# Nanobody variants against ferritin

The target is ferritin: MLNDKITEMLNNQINKEFFSWYLYLDISNYYANKNLDGFANWFSIQAQEEYAHAQLFLKYLLNNGEKVKLLPIAAPESSFLDFKTPLSAAFEHELFITASINEIYAEAYAQKDFKTMQFLDWFVKEQGEEEKNVDDLCKRFDLFGTDPRGLYLLDNELASRVYTAPSLVI

The starting nanobody, numbered sequentially rather than by an antibody scheme: QLQLVESGGGLVQAGGSLRLSCTASSLTFAMGWFRQGPGKEREFVAYIKYFGINIYYADSVKGRFTISRDNAKNTLYLQMNSLKSEDTAVYYCAAKEPYTKDWGVWGKGTRVTVSS

Here is the predicted structure of the unmutated complex.
Amino acid sequence: MLNDKITEMLNNQINKEFFSWYLYLDISNYYANKNLDGFANWFSIQAQEEYAHAQLFLKYLLNNGEKVKLLPIAAPESSFLDFKTPLSAAFEHELFITASINEIYAEAYAQKDFKTMQFLDWFVKEQGEEEKNVDDLCKRFDLFGTDPRGLYLLDNELASRVYTAPSLVI
Amino acid sequence: QLQLVESGGGLVQAGGSLRLSCTASSLTFAMGWFRQGPGKEREFVAYIKYFGINIYYADSVKGRFTISRDNAKNTLYLQMNSLKSEDTAVYYCAAKEPYTKDWGVWGKGTRVTVSS
Repeated sequence: MLNDKITEMLNNQINKEFFSWYLYLDISNYYANKNLDGFANWFSIQAQEEYAHAQLFLKYLLNNGEKVKLLPIAAPESSFLDFKTPLSAAFEHELFITASINEIYAEAYAQKDFKTMQFLDWFVKEQGEEEKNVDDLCKRFDLFGTDPRGLYLLDNELASRVYTAPSLVI
Repeated sequence: QLQLVESGGGLVQAGGSLRLSCTASSLTFAMGWFRQGPGKEREFVAYIKYFGINIYYADSVKGRFTISRDNAKNTLYLQMNSLKSEDTAVYYCAAKEPYTKDWGVWGKGTRVTVSS
């Protein structure tokens, strides 16, 4: 059994993780429509990871005897004007998700909910990697993506990403 | 679930200033102010993102109103200067997810009356 405020925050996080899945799926579709299939692949894989993250939060609630409350998932709007803007959007979104995870962590600490802190430790590390990966992609686009040959090579690099399920077992 | 509570409304003379606040119960990516004047439809006033300095104002308030937020307090502000009688309205705080059209969460509003 978990504190009621913690349960509410975890349920809100499930919704944010599902929205992350939907946002990255939308970004993937944008790149596919522009024939940048490597970028589309990279974001399709990221979407799968966010879906798995939502499932981990959901399973954690159920394992603790709490009810899952699914909220409406907002519809993303794919009206990007260039090839860089979706990358900046992803980076900004990852920073916001990190802030959201840290808020749950801070509340768990205040409540001496060490079990929830231990569960969240995996996500704290995961978000550091998520931020770095998208930040690196933004920077590499700035260096190489404005030249057609550089964009082609970067797209090929991104095409090689494959899905790996989260290492967290719960 | 996300709740938004506005405060700071009141009666003020034309040319005066007022500062509105909106406290959110949890982190929100995008927040904004809307208003509804007597006999009018609800209209957009200003919008701000969590991390960005990207701020947008309706033309009718540019140069007079300043939107800001304090993320440590989950609080949105609207500094309203050089108030006019046409600024009289109920002001609503709203929040939404990034890169979406719809504002999904609304406060109950705070009334601002500008007298001449």

All structures and binding outcomes here are computed predictions, not measurements.

1. What happens with Thr28His and Tyr50Asn together? In the starting binder, Thr28 only grazes target Phe96, while Tyr50 rests on target Phe96 and Ala99, both in a helix. Prediction: The pair is expected to hurt binding badly, so the starting design remains the current lead. No reliable binding pose emerges. Losing an aromatic ring from a hydrophobic patch may contribute, but the two changes cannot be judged separately.

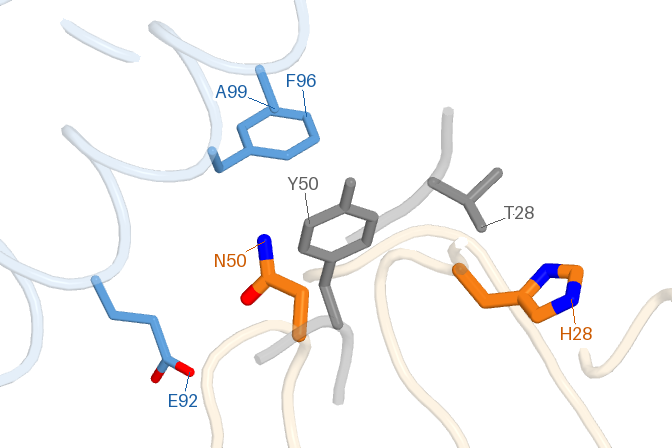
Tyr50Asn and Thr28His near target Glu92, Phe96 and Ala99, with old side chains gray, new ones orange and target residues blue. Here and below, any dashes link polar atoms that lie close in one sampled model; a bond that most other predictions lack is treated as absent in the text.

2. What does Lys49Asp do? Binder Lys49 forms a salt bridge with target Glu92, on the same helix. Prediction: This change is predicted to weaken binding and is not kept. The mutant cannot be placed with confidence. The likely cause is charge reversal, which swaps an attraction for a repulsion between two acidic groups.

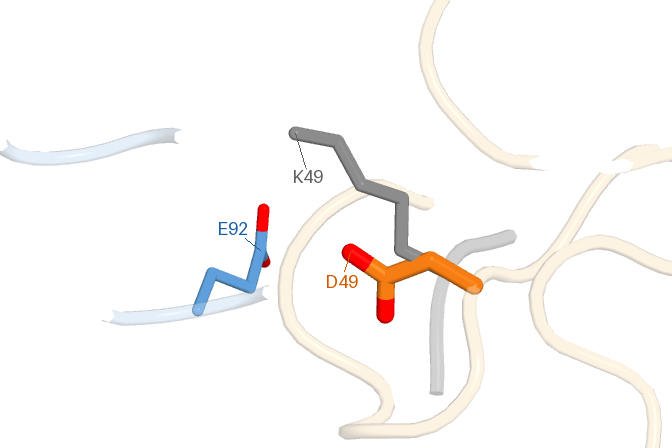
Lys49Asp beside target Glu92.

3. How do Leu27Pro and Tyr99Trp fare? Binder Leu27 lies against target Phe96, Ala99, Ser100 and Glu103. Binder Tyr99 contacts target Leu23, Phe80 and Ala89, hydrogen-bonds to Glu92, and pairs backbone to backbone with the target's loop residue Glu77. Prediction: Binding is expected to suffer greatly, and the current lead stands. No dependable pose is found. Proline may distort its loop, or tryptophan may fit the tyrosine's site poorly.

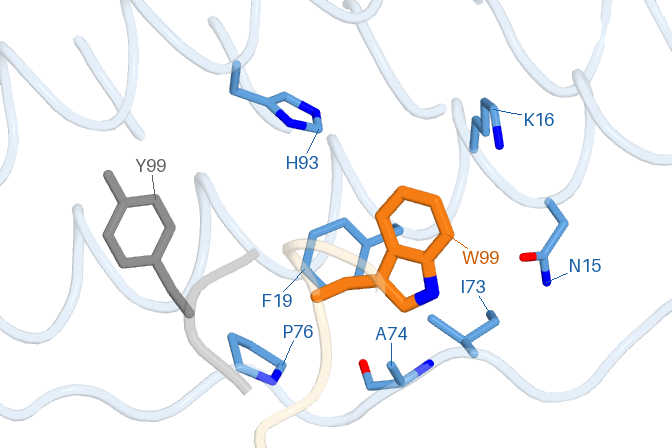
Tyr99Trp laid onto the earlier design's pose, near target Lys16, Phe19, Pro76 and His93.

4. What follows from Pro98Gly? Binder Pro98 sits against Phe19 on a target helix. Prediction: The change is predicted to strengthen binding, and this mutant becomes the current lead. Gly98 hardly reaches target Phe19. Binder Tyr99 gains packing against target Glu77, while binder Glu97 leaves target Phe19 and Ala74, and binder Thr100 leaves target Ala75. These contacts alone do not explain the gain; a small, flexible glycine may let the loop settle with less strain.

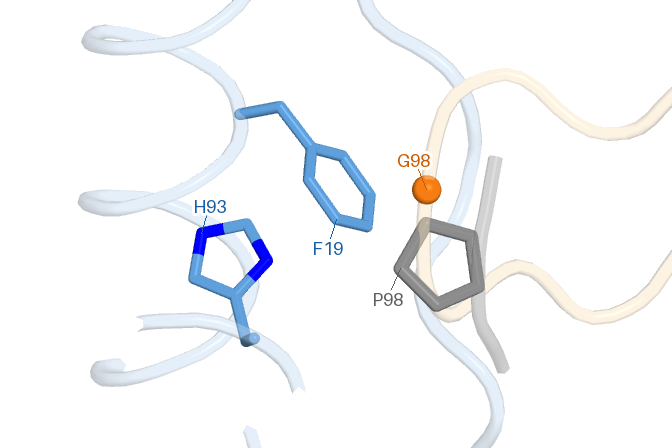
Pro98Gly with target Phe19 and His93.

5. What about Glu97Arg with Gly98Ile? Binder Glu97 just brushes target Phe96, as binder Gly98 does target Phe19. Prediction: Together they are predicted to weaken binding sharply, and neither is kept. The binder's placement becomes uncertain. A branched isoleucine could crowd or stiffen the loop, though the charge reversal next door may also matter.

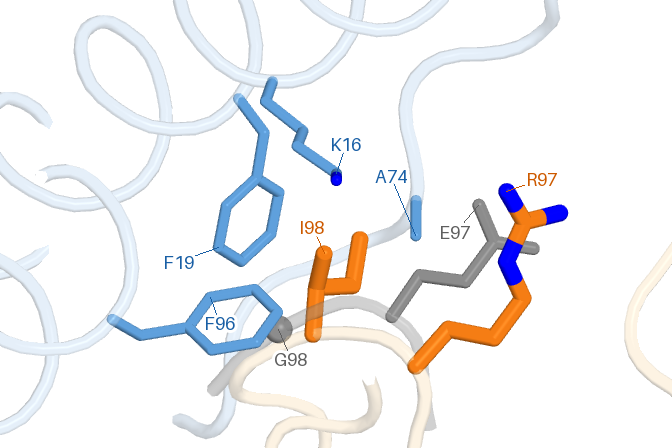
Gly98Ile and Glu97Arg among target Lys16, Phe19, Ala74 and Phe96.

6. How does Lys49Gly compare? Binder Lys49 both leans on target Glu92 and forms a salt bridge with it. Prediction: It is expected to hurt a great deal, so lysine stays. Gly49 scarcely meets target Glu92, which instead takes hydrogen bonds from binder Asn54 and the backbone of binder Tyr50. These neutral partners apparently cannot replace the charge pair.

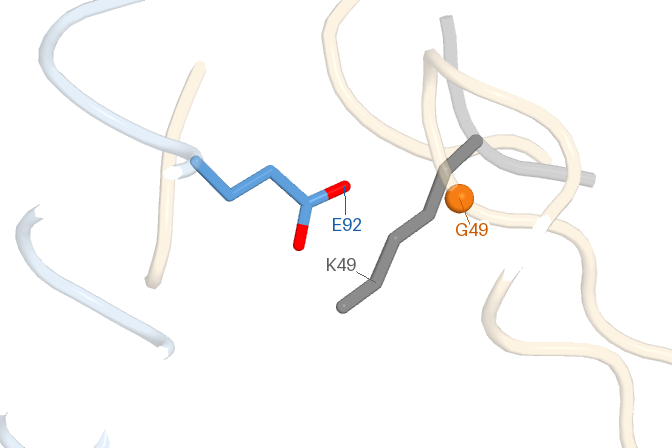
Lys49Gly beside target Glu92.

7. What do Phe29Met and Tyr99Lys do together? Binder Phe29 presses on target Glu92 and Phe96. Binder Tyr99 touches target Leu23, Glu77 and Ala89 and shares a backbone hydrogen bond with that glutamate. Prediction: Much weaker binding is predicted, and both changes are dropped. There is no trustworthy pose to inspect. Each change trades a flat ring for a flexible chain, which may fill the space less well.

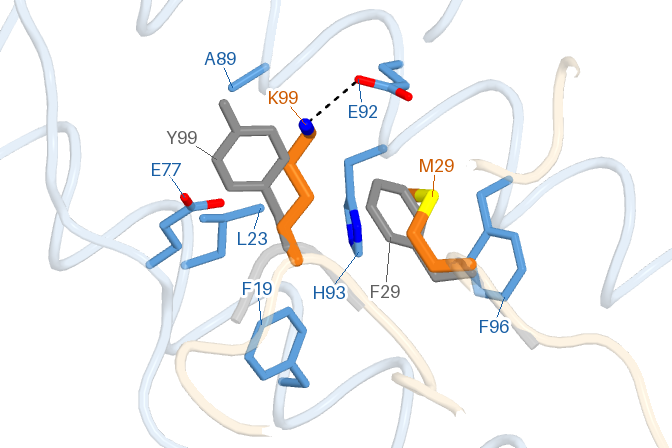
Tyr99Lys and Phe29Met with target Leu23, Glu77, Ala89, Glu92 and Phe96.

8. What is the effect of Tyr50Ser plus Phe51Ser? Binder Tyr50 covers target Phe96 and Ala99, and binder Phe51 contacts target Leu95. Prediction: The pair is expected to help, and both changes join Gly98 in the current lead. Ser50 only skims target Phe96, and Ser51 has no lasting target contact. Binder Leu27 also loses target Glu103, and binder Thr100 loses target Ala74. The contacts do not account for the improvement, and neither serine can be credited alone.

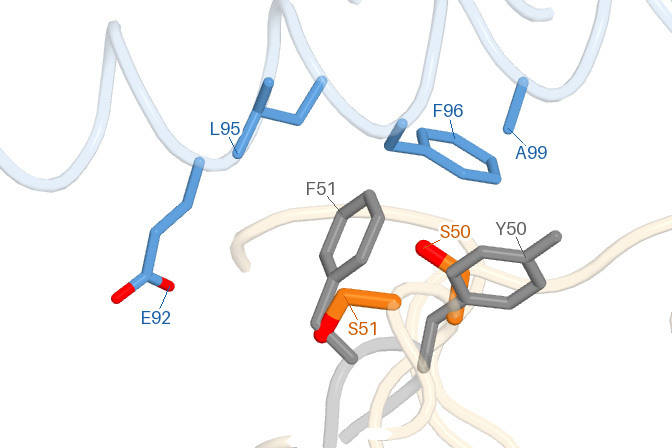
Tyr50Ser and Phe51Ser near target Glu92, Leu95, Phe96 and Ala99.

9. How does the binder respond to Phe29Tyr and Lys101Pro? Its Phe29 rests on target Glu92 and Phe96, and the backbone of its Lys101 hydrogen-bonds to target Glu77. Prediction: These changes are predicted to weaken binding greatly, leaving the current lead in place. Tyr29 keeps the same partners, and binder Tyr99 picks up target Phe80. Pro101 touches target Glu77 but lacks the hydrogen bond. Proline's rigid backbone, which has no amide hydrogen, is a plausible cause, although this mutant alone cannot establish that.

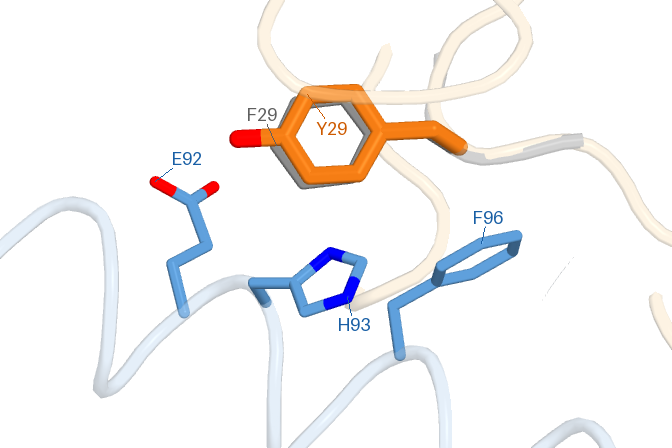
Phe29Tyr with target Glu92, His93 and Phe96.

10. What comes of Phe29Ser with Ser50Glu? Binder Phe29 lies against target Glu92 and Phe96, while binder Ser50 makes only glancing contact with the latter. Prediction: The combination is expected to hurt severely and is set aside. No convincing pose results. Serine may leave a gap where the ring was, and glutamate may be repelled by target Glu92.

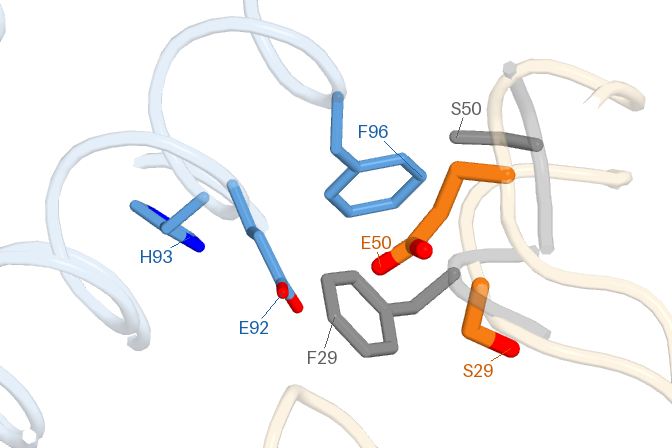
Phe29Ser and Ser50Glu laid onto the earlier design's pose, with target Glu92, His93 and Phe96.

11. What if Phe29Leu is paired with Gly98Phe? Binder Phe29 contacts target Glu92 and Phe96, and binder Gly98 hardly meets target Phe19. Prediction: Binding is predicted to weaken markedly, and the current lead holds. Leu29 retains only target Phe96, while Phe98 settles against target Lys16 and Phe19. Binder Ser51 gains a hydrogen bond to target Glu92 and binder Tyr99 reaches target Phe19, but binder Lys49 loses its salt bridge. That loss may outweigh the added contacts.

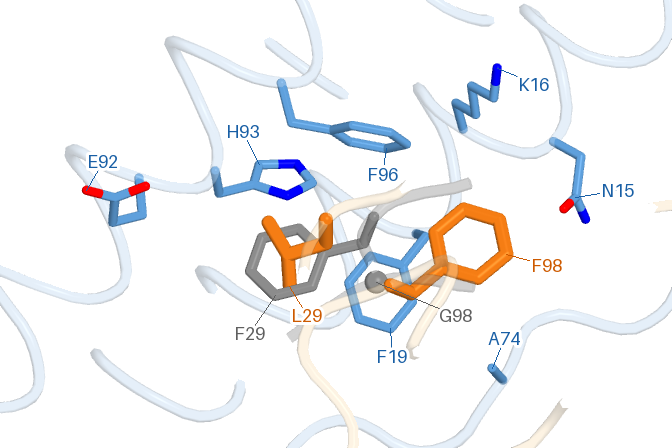
Phe29Leu and Gly98Phe with target Lys16, Phe19, Glu92 and Phe96.

12. What does Thr100Tyr do? Binder Thr100 sits against target Phe19. Prediction: This single change is expected to hurt badly, so threonine stays. The modelled complex has no reliable arrangement. A tyrosine ring is probably too large for this spot.

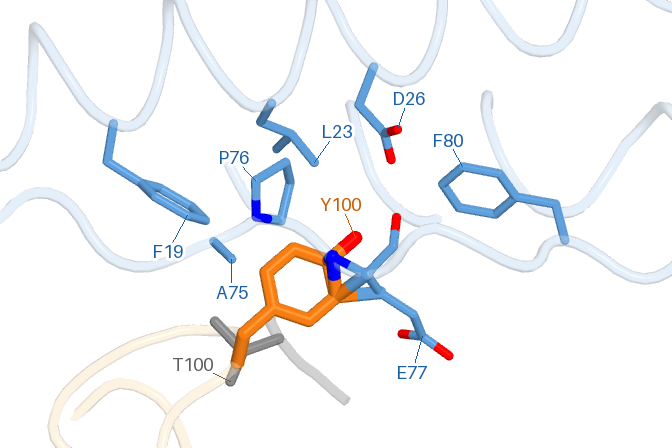
Thr100Tyr near target Phe19, Leu23, Asp26, Pro76 and Phe80.

13. How do Lys49Arg and Tyr99Pro fare? Binder Lys49 pairs its charge with target Glu92. Binder Tyr99 contacts target Leu23, Glu77 and Ala89, and bonds to the Glu77 backbone through its own. Prediction: A large weakening is predicted, and neither change is carried forward. The pose is left unresolved. Arginine preserves the positive charge whereas proline could disrupt the backbone pairing, so proline is the likelier culprit, though it is not tested alone.

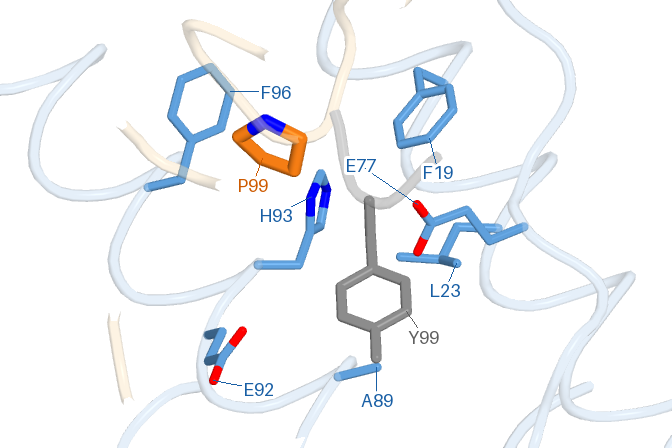
Tyr99Pro with target Leu23, Glu77, Ala89 and Glu92.

14. What does Lys49Asp do now that the binder carries Gly98, Ser50 and Ser51? Its Lys49 still forms the salt bridge with target Glu92. Prediction: Here the change is expected to hurt greatly, and it is again dropped. Asp49 has no stable target contact, and the binder shifts. Binder Ser50 and Tyr99 hydrogen-bond to target Glu92, and the tyrosine packs there rather than on target Glu77. Binder Leu27 loses target Ala99 and Ser100. As in mutant 6, hydrogen bonds seem a poor substitute for the salt bridge.

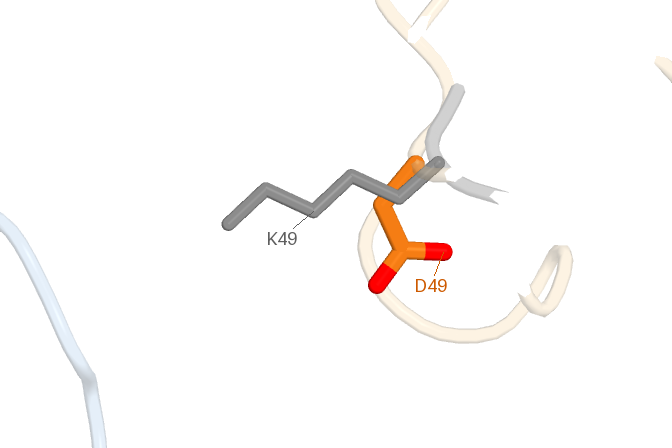
Lys49Asp, with the old binder laid onto the new pose and no target residue close enough to draw.

15. What is the effect of Gly98Trp? Binder Gly98 has only faint contact with target Phe19. Prediction: Tryptophan is predicted to weaken binding drastically, so glycine remains. The mutant has no well-defined placement. Together with the proline, isoleucine and phenylalanine variants, this suggests that the position favors minimal bulk or a flexible backbone.

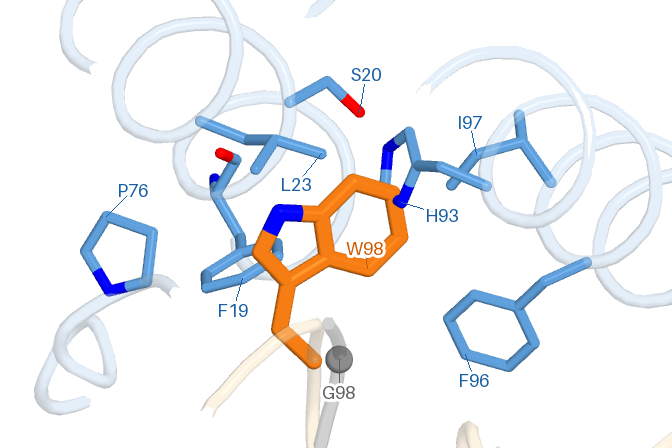
Gly98Trp laid onto the earlier design's pose, among target Phe19, Leu23, His93 and Phe96.

16. What does Phe29Tyr do by itself? Binder Phe29 rests on target Glu92 and Phe96. Prediction: Binding is expected to stay about the same, and the current lead keeps phenylalanine. Tyr29 holds both contacts, and binder Tyr99 gains target Phe80. The added hydroxyl appears to be tolerated, which points to Lys101Pro as the damaging change in mutant 9.

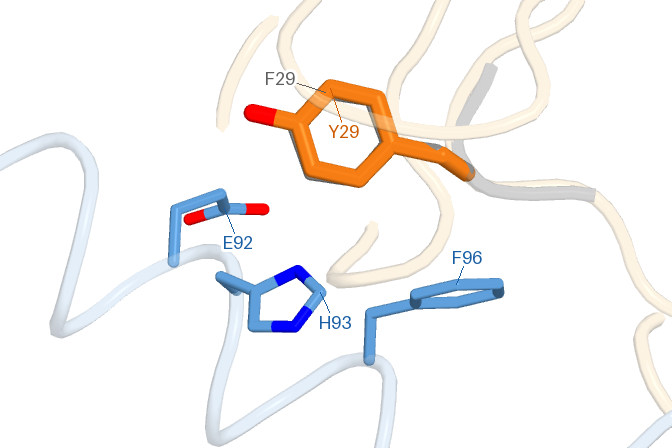
Phe29Tyr beside target Glu92, His93 and Phe96.

17. What happens with Ser50Phe and Tyr99Arg? Binder Ser50 grazes target Phe96. Binder Tyr99 lies against target Leu23, Glu77 and Ala89, with a backbone hydrogen bond to that glutamate. Prediction: The pair is predicted to strengthen binding, making this mutant the current lead. Phe50 covers target Leu95 and Phe96. Arg99 keeps the backbone bond and the contact with target Ala89, and adds a salt bridge to target Glu92. Binder Thr100 regains target Ala74, binder Lys101 pairs backbones with target Ala75, and binder Leu27 loses target Ser100. Hydrophobic packing and charge pairing may both contribute, but their shares are unknown.

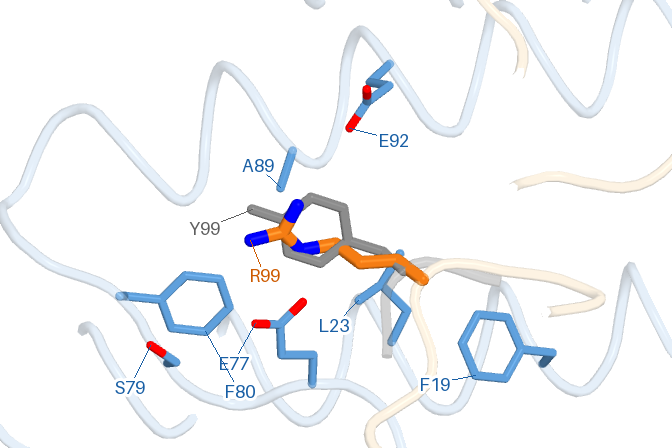
Tyr99Arg with target Leu23, Glu77, Phe80, Ala89 and Glu92.

Mutant 17 is the best design overall. It differs from the start by Tyr50Phe, Phe51Ser, Pro98Gly and Tyr99Arg, and is predicted to bind far better, with a confidently modelled interface.

Its sequence is: QLQLVESGGGLVQAGGSLRLSCTASSLTFAMGWFRQGPGKEREFVAYIKFSGINIYYADSVKGRFTISRDNAKNTLYLQMNSLKSEDTAVYYCAAKEGRTKDWGVWGKGTRVTVSS

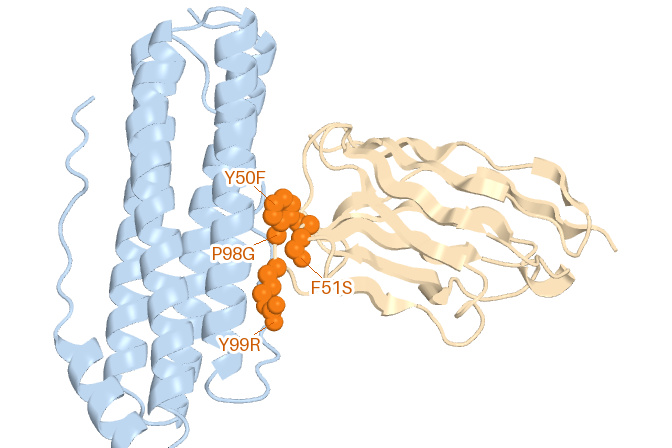
The whole final complex, with ferritin pale blue, the binder pale orange and the side chains that differ from the start as orange spheres.

Against this face of ferritin, the predictions favor positive charge around target Glu92. Binder Lys49 has the clearest support, and Arg99 supplies another salt bridge. Charge at position 99 is no guarantee, since lysine there fares poorly when paired with Phe29Met.

Around target Phe96, they favor hydrophobic side chains: binder Leu27, an aromatic ring at 29 (phenylalanine or tyrosine) and, alongside Arg99, Phe50. Binder position 51 can be a small serine. Near target Phe19, they favor glycine at binder position 98 and a compact threonine at 100. Backbone hydrogen bonds complete the modelled interface, from binder Gln1, Arg99 and Lys101 to target Glu8, Glu77 and Ala75, respectively.

The predictions argue against removing or reversing the charge at binder position 49, placing large rings at 98 or 100, and putting proline at 101. Proline at 27 or 99 and non-aromatic residues at 29 also look risky, though that evidence comes only from paired changes.